Target, a GAF domain-containing protein from Burkholderiales: MTQKPNELKRLEELRRLMILDSTEERDYNDITRLASGLCDAPISLITLVDSDRQWFKSKVGLSISDTPRQWSFCSHAIEEPDKVFVVTDATKDDRFKDNPLVTGNPNIRFYAGAPLVTPSGEAIGSLCVMDSKPRDLAPEKLQELQLLASQVVSMMEKRAEFLGLFEQDKSSDNPV

Starting design, a 64-residue minibinder: PDLTPEEQIELAAELYIELNGVPEDVMEEARALKEELRRRGMSQREQVRGLAAFARRVAAEAAQ

The two are predicted to dock like this:
Amino acid sequence: MTQKPNELKRLEELRRLMILDSTEERDYNDITRLASGLCDAPISLITLVDSDRQWFKSKVGLSISDTPRQWSFCSHAIEEPDKVFVVTDATKDDRFKDNPLVTGNPNIRFYAGAPLVTPSGEAIGSLCVMDSKPRDLAPEKLQELQLLASQVVSMMEKRAEFLGLFEQDKSSDNPV
Amino acid sequence: PDLTPEEQIELAAELYIELNGVPEDVMEEARALKEELRRRGMSQREQVRGLAAFARRVAAEAAQ
């Protein structure tokens, strides 16, 4: 097995949310549009980090729906759940300078990602903004991104609760 | 015929999307229905029908 024990718990939380590969939803798109506007960034994503890919629940400024996990900036953001992960110029970062999203379209230079942290403490993805120009964000913008990320988690938890009410009981008796 | 477990979840997801998120009063009603069905010891078949009927009713009311 190539995954760490903490990774298994994180993936269980991701699966519990029943969010991967779900249909596009307007309220998530409202959040990415707001993040893009607040940060004046052309790209914003709600990204879920699965075991081998990242998948976009919502996207502004990109047309693709997923990438291999190896291309993910978000996969680094989830390693420190209490901080916004910031890369001011990806071409100057050994982790990202050879990344296909950096060397080719959309030619990413800047990334800021606020982890999506469930109540159990697991970071399942990020709400992020990206730009093809090097830059930074003021501390108050980082805080605003974190607040939006917490709203995304609240929305996902409510969604999962509702769907869960419709789950069939595994151990229910079947009368004859 | 009765919905499969997968079809049951799909019905809930479709309702969630149609409502653009579930209002708290609808959520409370869904919780109460699930609890009542379990408390009454309803068969799995009866629970599936009850939840499906609830979802269809809420969807119909939202369309008005």

The site centers on a target helix bearing K158, R159, E161, F162, L163, L165 and F166. The loop E167–D169 follows it, and another loop, around T23 and E25, lies nearby. Three binder helices meet this surface. All structures and outcomes here are computed, not measured. Each round edits the incumbent, the best design so far, and is compared with it.

## Round 1: position 15

Problem: Binder L15, in helix 1, rests against target F162. What does L15→Y do?

Solution: Predicted affinity falls sharply. The model finds no reliable binding arrangement, perhaps because a larger ring with a polar hydroxyl fits poorly in leucine's place.

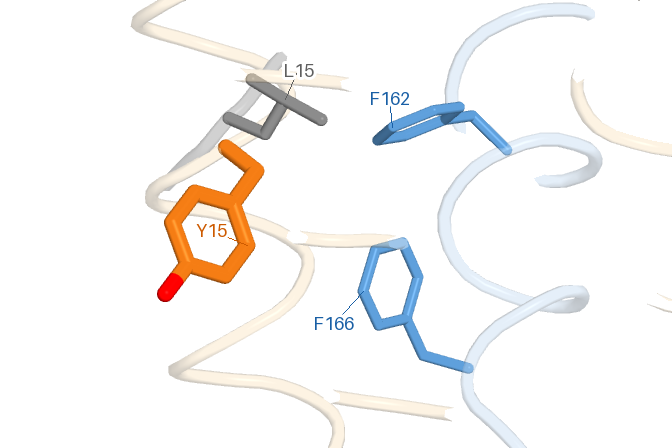
L15→Y near target F162 and F166, with the old side chain gray, the new one orange and target residues blue. Only one of the repeated predictions is pictured each time, with dashes for its possible hydrogen bonds; the text counts only contacts that most of the models share.

## Round 2: position 27

Problem: Binder M27, in helix 2, lies against target K158, E161 and F162. How does M27→R fare?

Solution: It is predicted to be very damaging, leaving the docking uncertain. Arginine could pair with E161, but its charge probably sits badly beside K158 and the F162 ring.

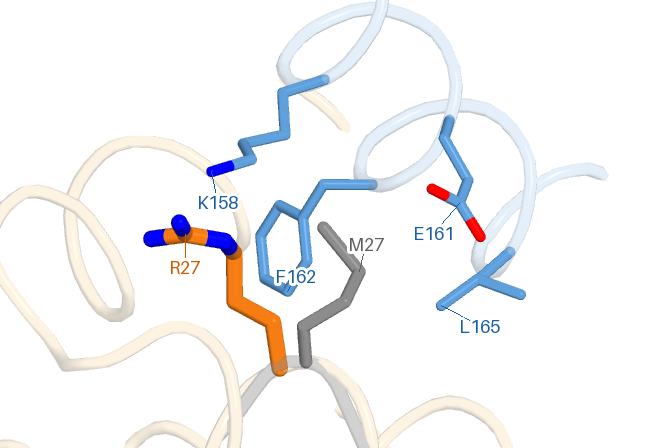
M27→R with target K158, E161, F162 and L165.

## Round 3: positions 34, 44 and 51

Problem: Binder K34, in helix 2, hydrogen-bonds to the target backbone at L165 and E167. In helix 3, Q44 touches Q168 and bonds to the D169 backbone, while L51 contacts F166. What follows from K34→A/Q44→T/L51→E?

Solution: The variant badly underperforms in silico, and no dependable complex emerges. Shortening two hydrogen-bonding side chains and placing a charge by F166 could each contribute.

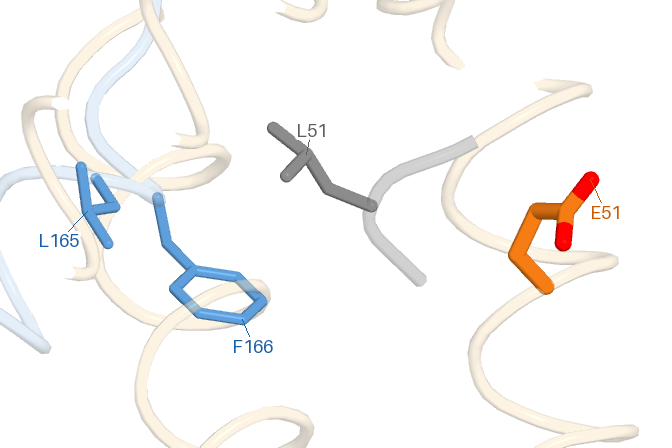
L51→E with target L165 and F166.

## Round 4: positions 30, 44 and 51

Problem: Binder A30, in helix 2, grazes target F162 and L165, while Q44 meets Q168 and D169, and L51 meets F166. What about A30→V/Q44→L/L51→M?

Solution: The set is computed to be highly unfavorable, with no trustworthy placement. Valine may crowd the interface, and leucine lacks glutamine's hydrogen-bonding amide, but these effects cannot be separated.

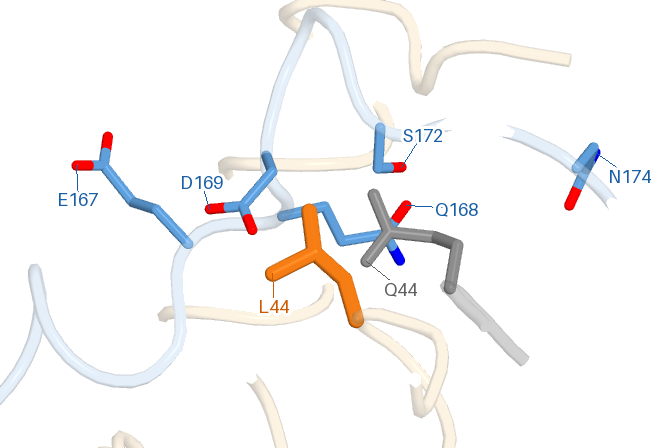
Q44→L with target E167, Q168, D169 and S172.

## Round 5: position 47

Problem: Binder Q47, in helix 3, has no stable contact with the target. Does Q47→R matter?

Solution: Predicted affinity rises greatly, and this variant becomes the incumbent. R47 only brushes target D169, though a positive charge plausibly suits this acidic stretch. Elsewhere, binder I9 gains contact with target M18, L15 with F166 and L19 with F162, while A12 loses F162 and A55 loses F166. These contacts do not fully explain so large a gain.

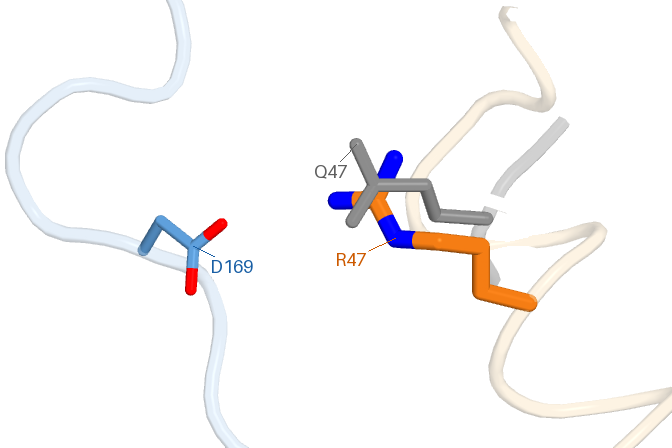
Q47→R with target D169.

## Round 6: positions 16, 17 and 27

Problem: In binder helix 1, Y16 lies on target R159 and F162, and I17 on target T23 and E25. Binder M27 touches K158, E161 and F162. What comes of Y16→R/I17→P/M27→R?

Solution: Predicted affinity drops steeply, and the binder cannot be placed reliably. M27→R is already damaging alone in the predictions. Proline may also disrupt the helix, and R16 may repel target R159.

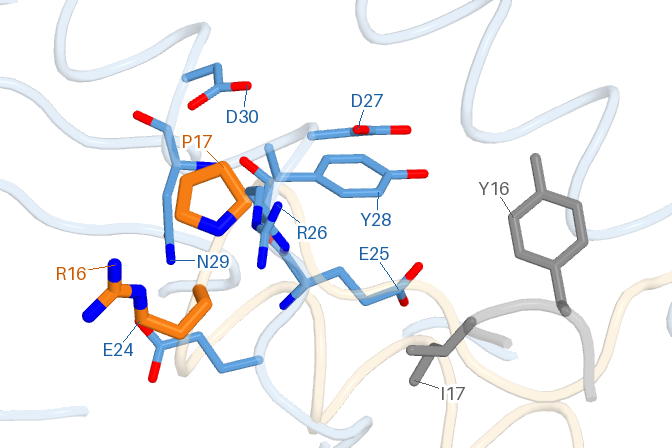
Y16→R/I17→P with target residues E24 through D30.

## Round 7: position 51

Problem: In the incumbent, binder L51 nestles against target L165 and F166. What is the effect of L51→Q?

Solution: It is computed to be strongly unfavorable here. Q51 keeps F166 and hydrogen-bonds to the L165 backbone, but the binder shifts. Its L15 leaves F166, L19 leaves F162, and K34 loses its own bond to L165. In this setting, the new bond apparently does not repay the rearrangement.

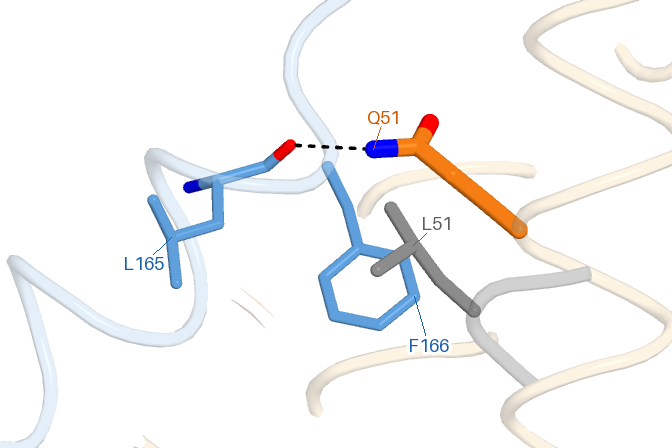
L51→Q with target L165 and F166.

## Round 8: positions 13, 20 and 51

Problem: Binder A13, in helix 1, skims target R159 and L163, loop residue N20 skims target D27, and L51 contacts L165 and F166. How does A13→V/N20→D/L51→H compare?

Solution: It underperforms by a wide margin in silico. V13 meets L163 and H51 retains only F166, while D20 brings a negative charge close to target D27. Binder A30 and K34 gain contacts, but I9, A12 and L15 lose some. Repulsion and weaker helix 1 packing are both plausible causes.

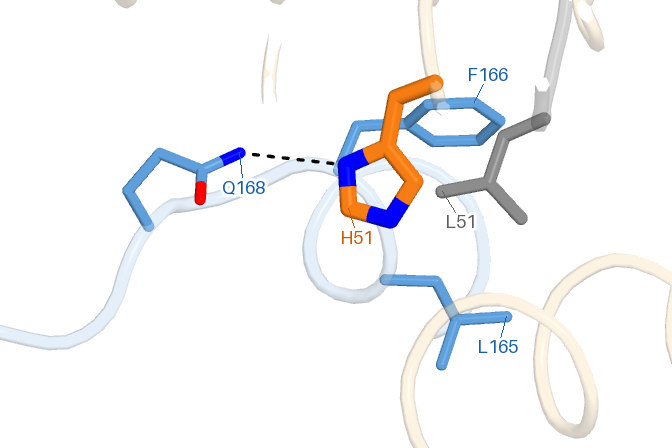
L51→H with target L165, F166 and Q168.

## Round 9: positions 17, 25 and 51

Problem: Binder I17 touches target T23 and E25, binder D25 in helix 2 has no lasting target contact, and L51 touches L165 and F166. What does I17→A/D25→E/L51→Q do?

Solution: The combination is predicted to be advantageous, and all three edits join Q47→R in the incumbent. A17 keeps only target E25, binder E25 still makes no stable contact, and Q51 bonds to the L165 backbone while touching F166.

Binder Y16 gains a hydrogen bond to the R159 backbone, Q8 meets F166, and N20 meets target R26. The contacts that I9, L15 and L19 gained in round 5 disappear. Since L51→Q alone underperforms, its effect seems to depend on the accompanying edits.

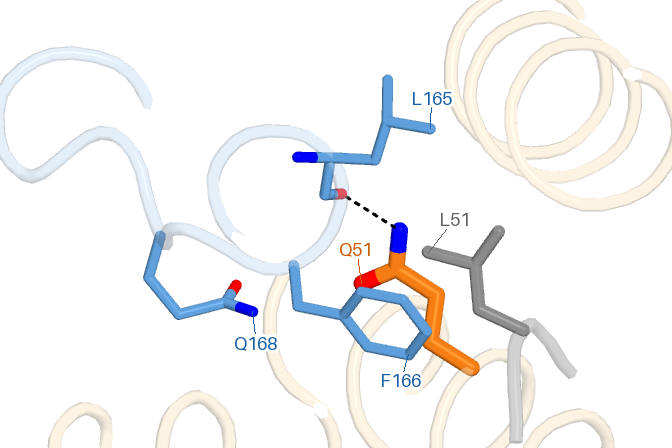
L51→Q with target L165, F166 and Q168.

## Round 10: position 17

Problem: Binder A17 sits against target E25. What happens when A17→I restores the original residue?

Solution: Predicted affinity falls a long way, with no convincing bound arrangement. This isolates alanine's importance in the current design. With Q51 present, helix 1 may need a small side chain here to settle against the target loop.

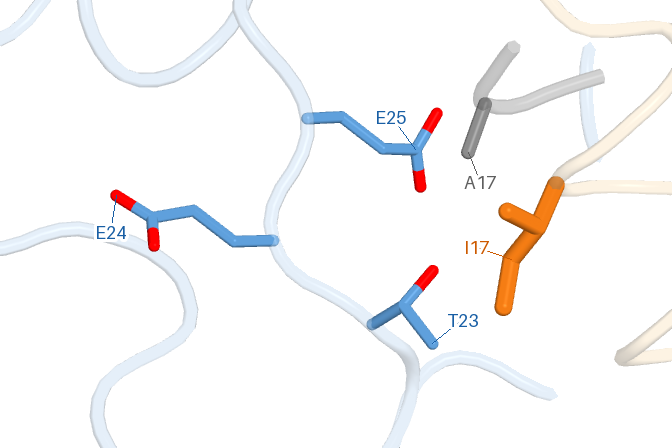
A17→I with target T23, E24 and E25.

## Round 11: positions 26, 31 and 55

Problem: In binder helix 2, V26 grazes target F162, and R31 forms a salt bridge with E161 while touching L165. A55, in helix 3, contacts F166. What results from V26→I/R31→H/A55→M?

Solution: The edits are predicted to be severely damaging, and the docking becomes uncertain. Shorter, mostly neutral histidine is unlikely to keep the salt bridge, and the other two edits may crowd the target's phenylalanines.

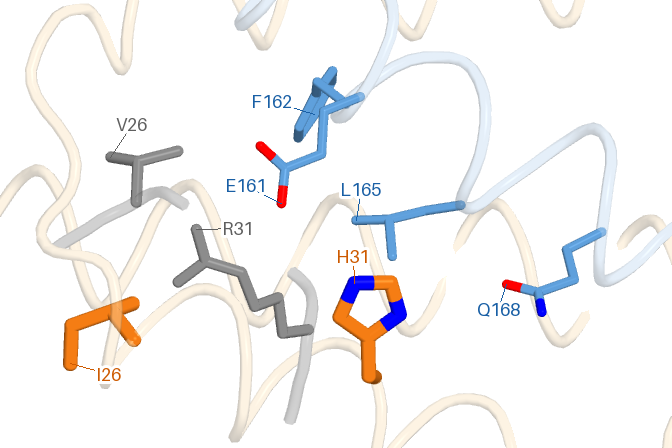
V26→I/R31→H with target E161, F162, L165 and Q168.

## Round 12: position 8

Problem: Binder Q8, in helix 1, leans on target F166. How does Q8→K perform?

Solution: It underperforms in silico, though less drastically than the earlier losses. K8 keeps F166 and adds a hydrogen bond to its backbone. However, binder I9 and A12 lose L163, and V48 loses Q168, so the bond probably costs more in packing than it returns.

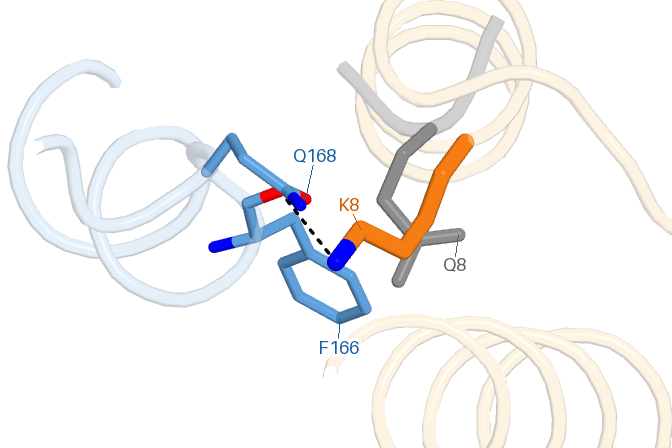
Q8→K with target F166 and Q168.

## Round 13: position 16

Problem: Binder Y16 lies along target R159 and F162 and hydrogen-bonds to the R159 backbone. What does Y16→V change?

Solution: The edit is computed to be very unfavorable. V16 still touches both residues, but the hydrogen bond is gone, and binder I9 and A13 lose L163. Tyrosine's ring and hydroxyl likely help hold helix 1 in place.

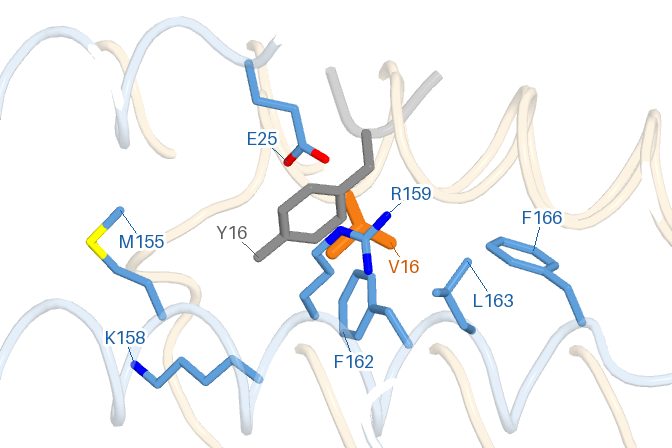
Y16→V with target K158, R159, F162 and L163.

## Round 14: positions 16, 31 and 34

Problem: Binder Y16 engages target R159 and F162, R31 pairs with E161, and both R31 and K34 touch L165. What is the result of Y16→K/R31→H/K34→F?

Solution: Predicted affinity plunges, and the model settles on no credible complex. Losing the tyrosine and the salt bridge could both matter, as could the bulk of F34.

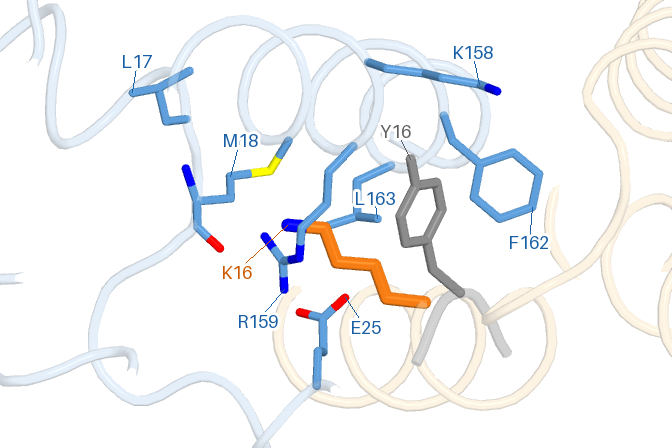
Y16→K with target K158, R159, F162 and L163.

## Round 15: position 30

Problem: Binder A30 now sits directly against target F162. What does A30→I bring?

Solution: It is predicted to be highly damaging, with no reliable docking. There is probably too little room for a branched side chain, which would also fit the result with valine in round 4.

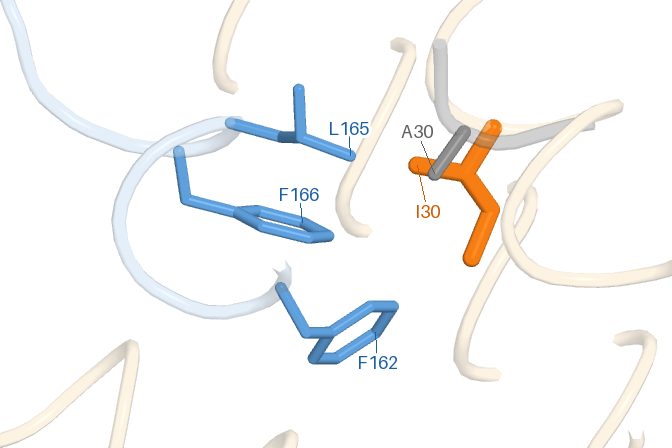
A30→I with target F162, L165 and F166.

## Round 16: position 47

Problem: In the incumbent, binder R47 hydrogen-bonds to target S172. How does R47→Y fare?

Solution: It underperforms heavily in silico, leaving the binder's position unresolved. Like the original glutamine, tyrosine can hydrogen-bond but is uncharged, suggesting that arginine's charge or reach matters here.

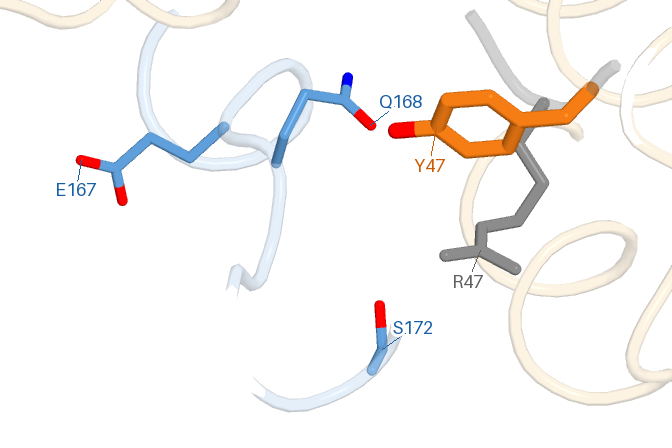
R47→Y with target E167, Q168 and S172.

## Round 17: positions 15, 17 and 31

Problem: Binder L15 contacts target F162, A17 contacts target E25, and R31 meets E161 and L165. What follows from L15→Y/A17→R/R31→S?

Solution: The trio is computed to be strongly unfavorable, yielding no dependable complex. Arginine could attract target E25, but it enlarges a position that seems to need a small residue. L15→Y already underperforms alone, and serine cannot form the salt bridge.

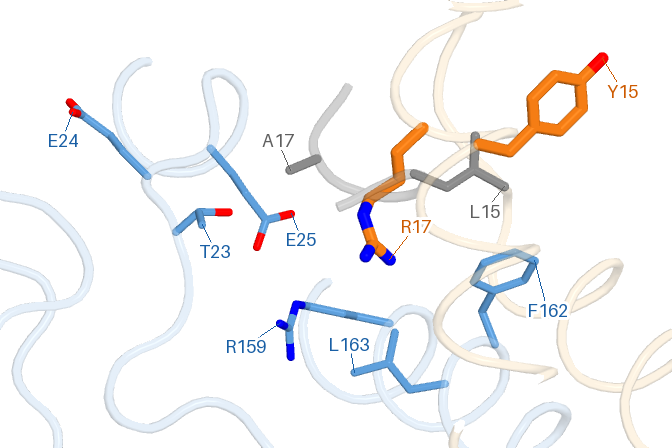
L15→Y/A17→R with target T23, E25, F162 and L163.

## What the target wants

The best design comes from round 9 and carries I17→A/D25→E/Q47→R/L51→Q. It far outperforms the start in silico, and its interface is predicted with confidence.

Final sequence: PDLTPEEQIELAAELYAELNGVPEEVMEEARALKEELRRRGMSQRERVRGQAAFARRVAAEAAQ

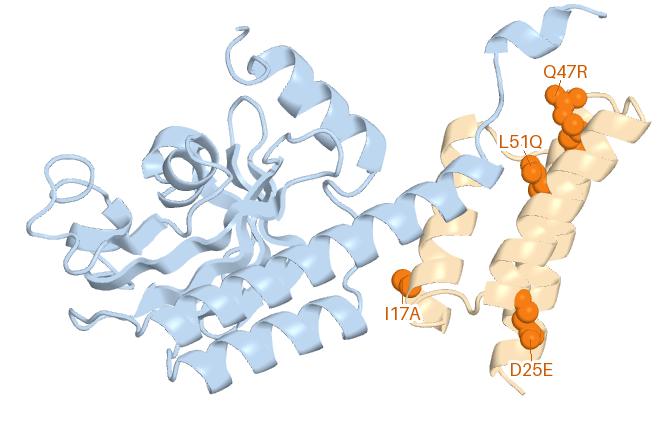
The final complex, with the target pale blue, the binder pale orange and side chains that differ from the start as orange spheres.

The predictions favor a close, largely nonpolar fit around target F162, L163 and F166, supplied by binder I9, A12, L15, M27, A30, F54 and A55. Position 15 does better with leucine than tyrosine, 27 with methionine than arginine, and 30 with alanine than isoleucine.

Around that core, they favor tyrosine at binder position 16, bonding to the target R159 backbone, and arginine at 47, near D169 and S172. Glutamine at 51 is favored only in company, with alanine at 17. Binder R31 pairs with target E161 and N20 bonds to target D27. Both seem worth keeping, although neither is edited alone.

The predictions argue against extra bulk at binder positions 15, 17 and 30, positive charge at 27 and, more tentatively, negative charge at 20. They also discourage gaining a hydrogen bond at the expense of the surrounding packing, as lysine does at position 8.